The binder covers a surface made mostly of loops, with a few helical residues alongside, on a CoA-binding domain-containing protein from Cyanobacteriota. The starting design, a 74-residue minibinder, meets it with two helices and the loop between them.

Target: MSTSYRDPAVIERVLAKTKYIAVVGHSPKPQRPSYQVARYMRQQGYIVYPVHPAAKEIDGQRCYARLADVPGPIDMVNVFRRSEFLPDLMNELLTIGTMSEVKCLWTQLGIYDAAVAHQAVDHGWQVVMDACLKIELQKNQR

Starting binder: MSPAEMRAEIEFNEYEIDLLEQSIAYYQGAIASGPPSDPLLLQPPSPAEKIRGYRGNIREDRERIAELRRALAQ

Nothing here is measured in a lab: all structures are computed, and each effect is judged from a model's assessment of the interface. Each design carries one mutation to the parent, the best binder up to that point.

## Design 1: E14Y

Is the E14Y variant predicted to gain or lose affinity for the target?

Prediction: Neither; affinity is about unchanged. E14, in the binder's first helix, only grazes target R82, and tyrosine finds no lasting partner, so little seems to be at stake. The parent stays.

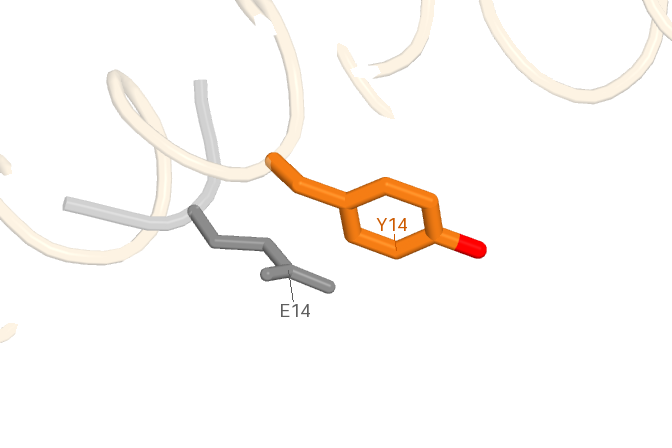
E14Y, with no target residue near enough to draw; close-ups show the old side chain in gray, the new in orange and target residues in blue. The close-ups each come from a single predicted structure, whose polar contacts are dashed; some don't hold up in repeat predictions, and the text doesn't count them.

## Design 2: L40R

Briefly: L40R and predicted binding?

Prediction: No real effect. L40, in the binder's loop, rests against target I135 and K139, whereas arginine makes no steady contact. Binder D38 also loses its salt bridge to K139, while binder Y15 settles against target F80. The leucine appears dispensable, but the parent keeps it.

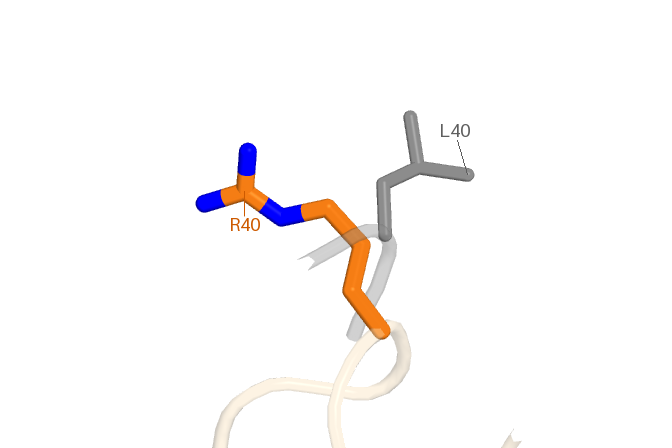
L40R, with the old binder overlaid on the new pose and no target residue near enough to draw.

## Design 3: L40D

How is L40D expected to alter the way the binder recognises the target?

Prediction: Recognition is essentially unchanged. Aspartate also gives up the packing on target I135 and K139, and binder Y15 again reaches target F80. With either charge tolerated, this position probably contributes little. L40 stays.

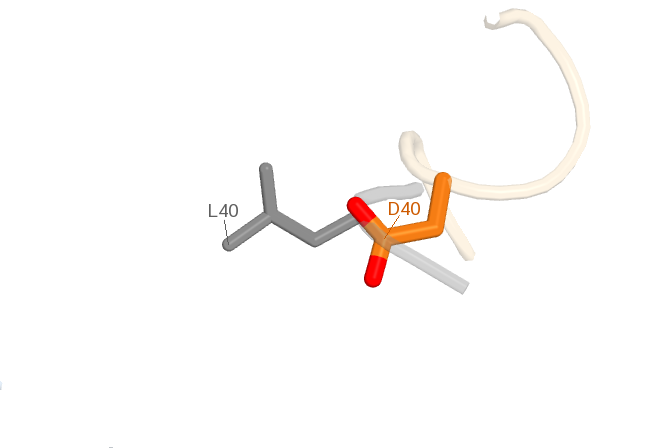
L40D, with the old binder overlaid on the new pose and no target residue near enough to draw.

## Design 4: D61N

What is the modelled net effect on binding when the parent takes D61N?

Prediction: No net effect to speak of. D61, in the second helix, forms salt bridges with target K29 and R32. Neutral asparagine manages a hydrogen bond to R32, and binder L40 slips off target I135. Binder E16 and E60 also pair with R32, which may cushion the lost charge. D61 stays.

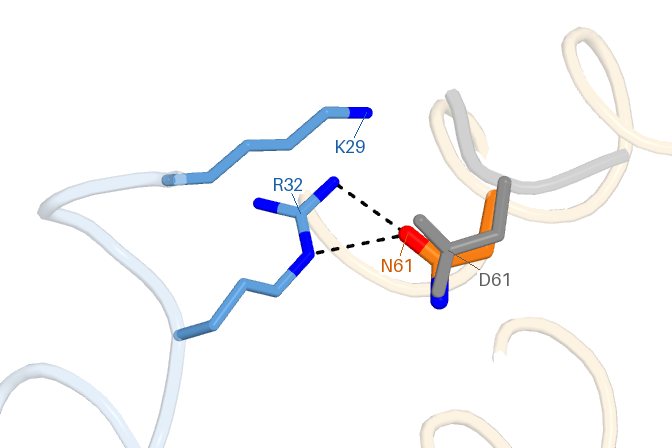
D61N beside target K29 and R32.

## Design 5: Y15E

Would ordering Y15E be expected to give me a better binder than I have now?

Prediction: Yes, a better binder. Y15, in the first helix, lies against target R81 and R82. Glutamate still packs on R82 and forms salt bridges with both arginines. This charge pairing probably outweighs the packing lost elsewhere, by binder D18 on R82 and binder L40 on target I135. Y15E becomes the parent.

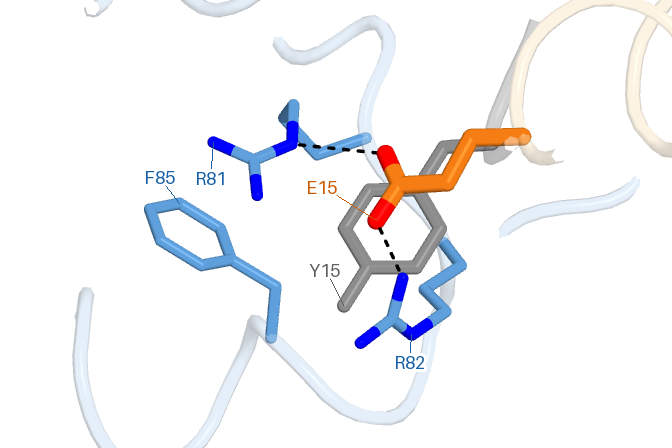
Y15E beside target R81, R82 and F85.

## Design 6: E16D

Does E16D make this a weaker binder in the model?

Prediction: Not weaker, just about equivalent. In the parent's first helix, E16 hydrogen-bonds to target S27 and both packs and pairs its charge with R32. The shorter aspartate retains only the salt bridge, suggesting that charge matters more here than reach. E16 stays.

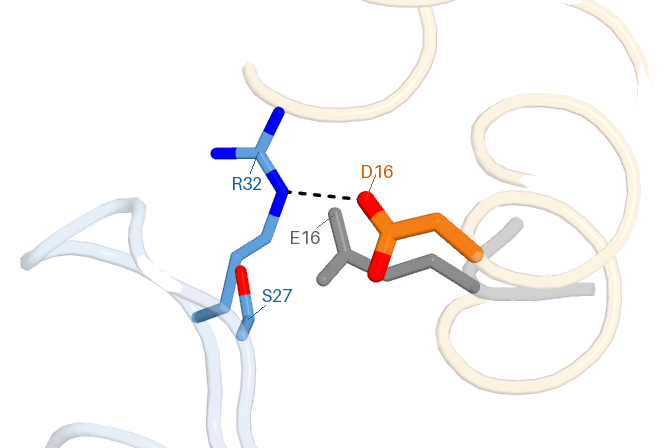
E16D beside target S27 and R32.

## Design 7: N57D

Should the N57D variant gain or lose affinity, as computed?

Prediction: Neither; affinity holds about level. N57, in the second helix, hydrogen-bonds to target R32 and the backbone of Q31, and packs on R32. Aspartate loses the Q31 bond but keeps the packing, with a salt bridge and a backbone hydrogen bond to R32. Binder A8 also meets target P53. R32 already has acidic partners, so another may add little. N57 stays.

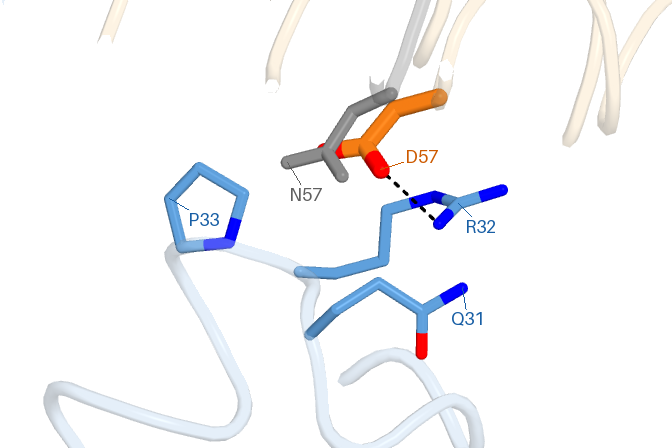
N57D beside target Q31, R32 and P33.

## Design 8: Y54F

In short: Y54F and modelled binding?

Prediction: No appreciable effect. Y54, in the second helix, leans on target P33, a typical pairing of an aromatic ring with proline. Phenylalanine only brushes P33, so neither the hydroxyl nor the snug fit seems essential. Y54 stays.

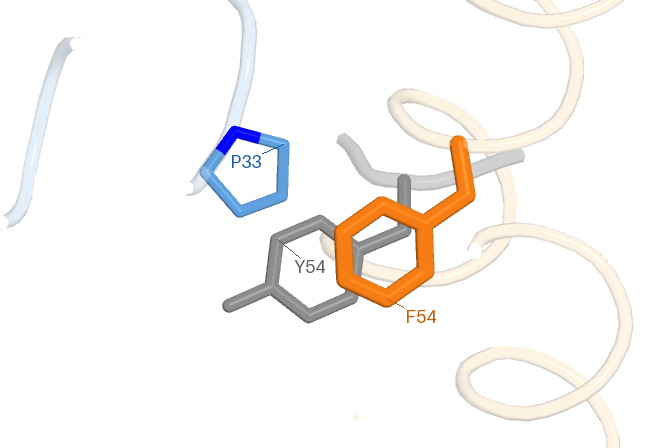
Y54F beside target P33.

## Design 9: N57L

What is N57L predicted to do to recognition of the target?

Prediction: Recognition is much the same. Leucine cannot make asparagine's side-chain hydrogen bonds to target Q31 and R32, but it packs against both residues. Those bonds appear replaceable by a nonpolar contact of similar size. N57 stays.

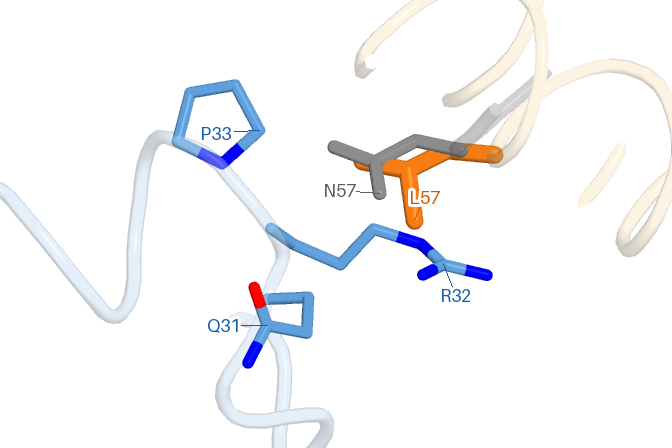
N57L beside target Q31, R32 and P33.

## Design 10: E15I

What is the computed net effect of giving the parent E15I?

Prediction: A net loss in binding. Binder E15 forms salt bridges with target R81 and R82, which nonpolar isoleucine cannot do. The variant yields no trustworthy bound structure, so its contacts are unknown. Lost charge pairing is a plausible cause, though perhaps not the only one, since uncharged tyrosine does support a bound structure. E15 stays.

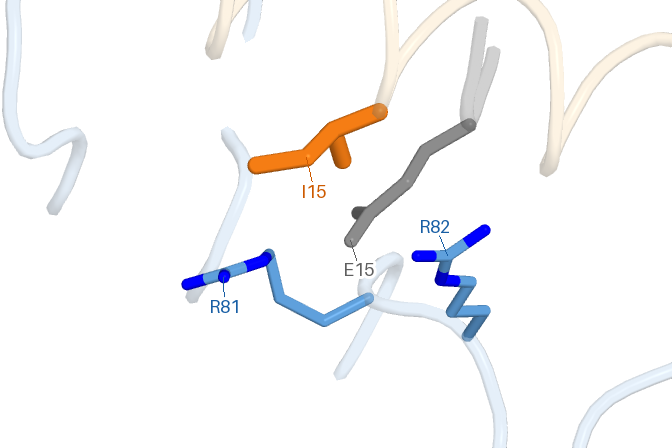
E15I with target R81 and R82.

## Design 11: S23N

If I order S23N, does the model promise a better binder?

Prediction: Yes, a better binder. S23, in the first helix, has no lasting contact with the target. The larger asparagine only just reaches target P33 and L109, while binder L40 loses its packing on target Q138. These contacts do not explain the gain. S23N joins Y15E in the parent.

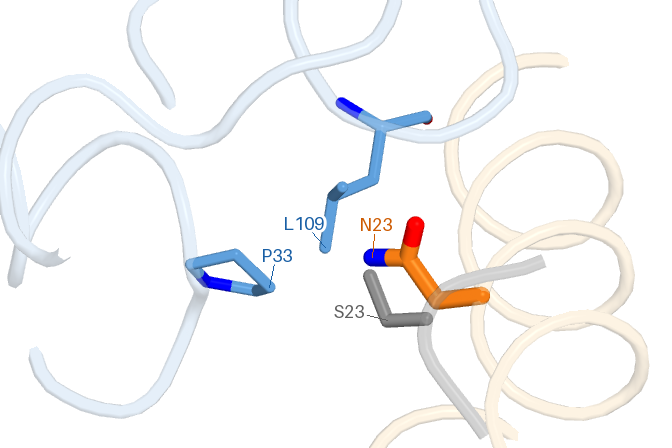
S23N beside target P33 and L109.

## Design 12: Q22N

Might Q22N weaken predicted binding?

Prediction: Not weaker; far stronger, in fact. Q22, in the first helix, merely skims target G110. Asparagine packs against L109 and G110 and hydrogen-bonds to the L109 backbone, while binder L40 regains target Q138. One carbon shorter, the side chain probably places its amide where this loop's backbone can meet it. Q22N is carried into the parent.

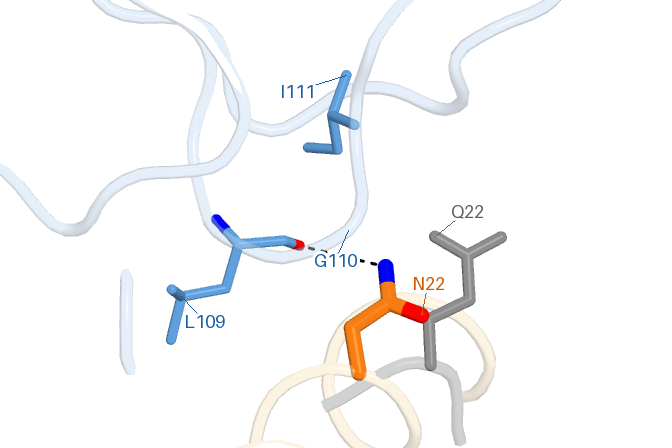
Q22N beside target L109, G110 and I111.

## Design 13: L40Y

Does the L40Y variant gain or lose modelled affinity?

Prediction: Neither; affinity hardly moves. Binder L40 now lies against target Q138, K139 and R142, and tyrosine lies against I135 and Q138 instead. As with the charged replacements, this loop position seems indifferent to its side chain. L40 stays.

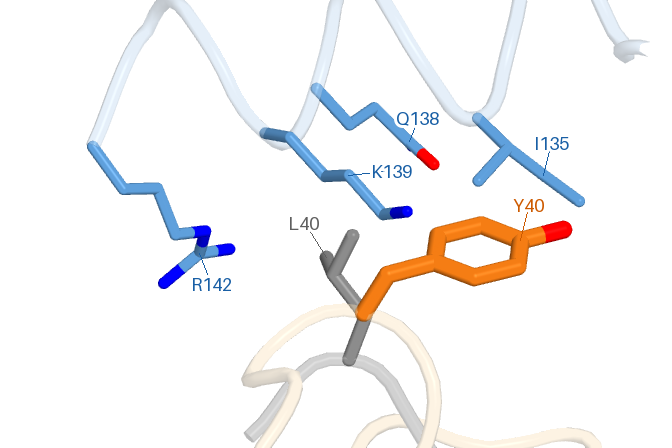
L40Y beside target I135, Q138, K139 and R142.

## Design 14: F12L

Briefly: F12L and expected binding?

Prediction: No notable effect. F12, in the first helix, packs against target S27 and H52, while leucine shifts to neighbouring P53. One nonpolar contact apparently substitutes for another, with no need for a ring. F12 stays.

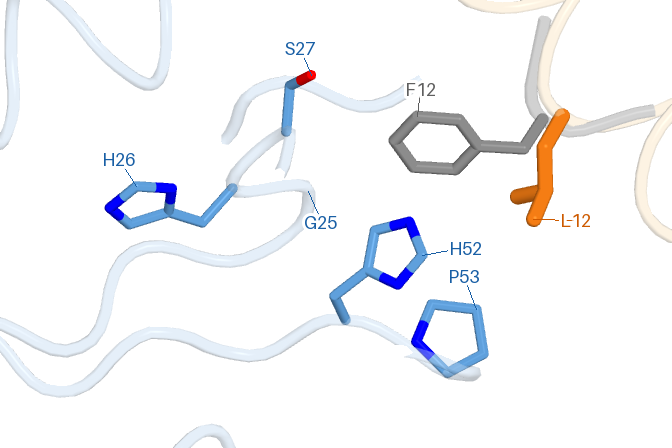
F12L beside target G25, H26, S27, H52 and P53.

## Design 15: E14K

How does E14K change recognition of the target in the model?

Prediction: Recognition is about unchanged. Binder E14 is only in glancing contact with target R82, and lysine has no steady partner. Even reversing the charge is tolerated, probably because this side chain lies at the margin of the interface. E14 stays.

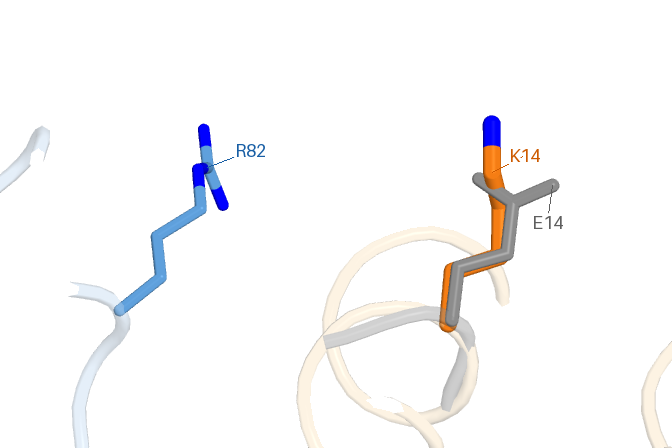
E14K with target R82.

## Design 16: N57E

What net effect on binding is predicted when the parent acquires N57E?

Prediction: A net loss in binding. Binder N57 now simply packs on target R32, whereas glutamate forms a salt bridge with R32 and packs on Q31.

The first helix's contacts also change. Binder E14 gains a backbone hydrogen bond to target R82, and binder L20 and N23 pack on R32 and P33, respectively. But binder F12 leaves target S27, and binder N13 and E16 lose their hydrogen bonds to K29 and S27.

Aspartate and leucine are tolerated in an earlier parent, so glutamate's extra length, rather than charge alone, may unsettle the fit. N57 stays.

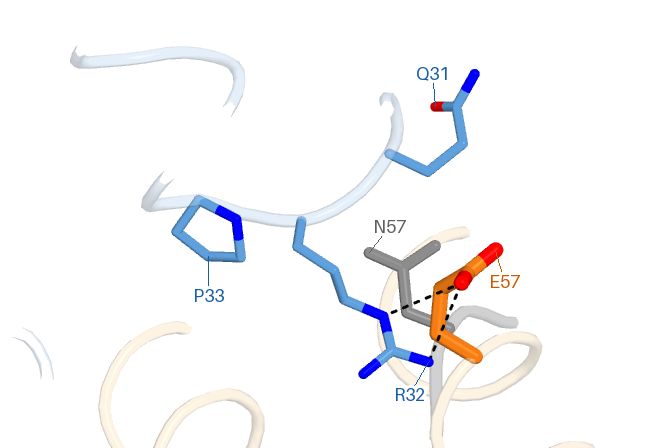
N57E beside target Q31, R32 and P33.

## What the target wants

The best design overall combines Y15E, S23N and Q22N. It is predicted to bind far better than the start, and its interface is modelled with confidence.

Final binder: MSPAEMRAEIEFNEEEIDLLENNIAYYQGAIASGPPSDPLLLQPPSPAEKIRGYRGNIREDRERIAELRRALAQ

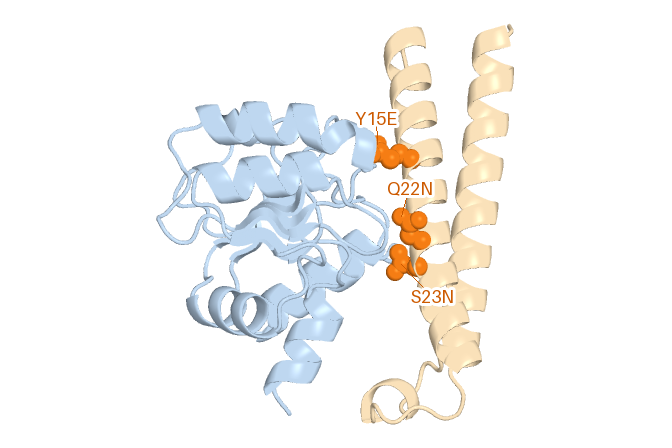
The whole final complex, with the target in pale blue, the binder in pale orange and side chains that differ from the start as orange spheres.

The predictions favor glutamate at binder position 15, facing target R81 and R82, and asparagine at 22, bonding to the L109 backbone. They also favor asparagine at 23, for reasons that remain unclear.

Acidic residues complement the other basic contacts: binder E16, E60 and D61 gather around target R32, D18 pairs with R82, and D38 with R142. Binder L19 packs on target F80, R81 and I111, L20 on P33, and Y26 on L109 and I135, although these three positions are untested.

Binder positions 14 and 40 accept very different side chains, and 12, 16, 54 and 61 tolerate the conservative swaps tried. The predictions argue against isoleucine at 15 and glutamate at 57, where a new salt bridge comes with a poorer interface overall.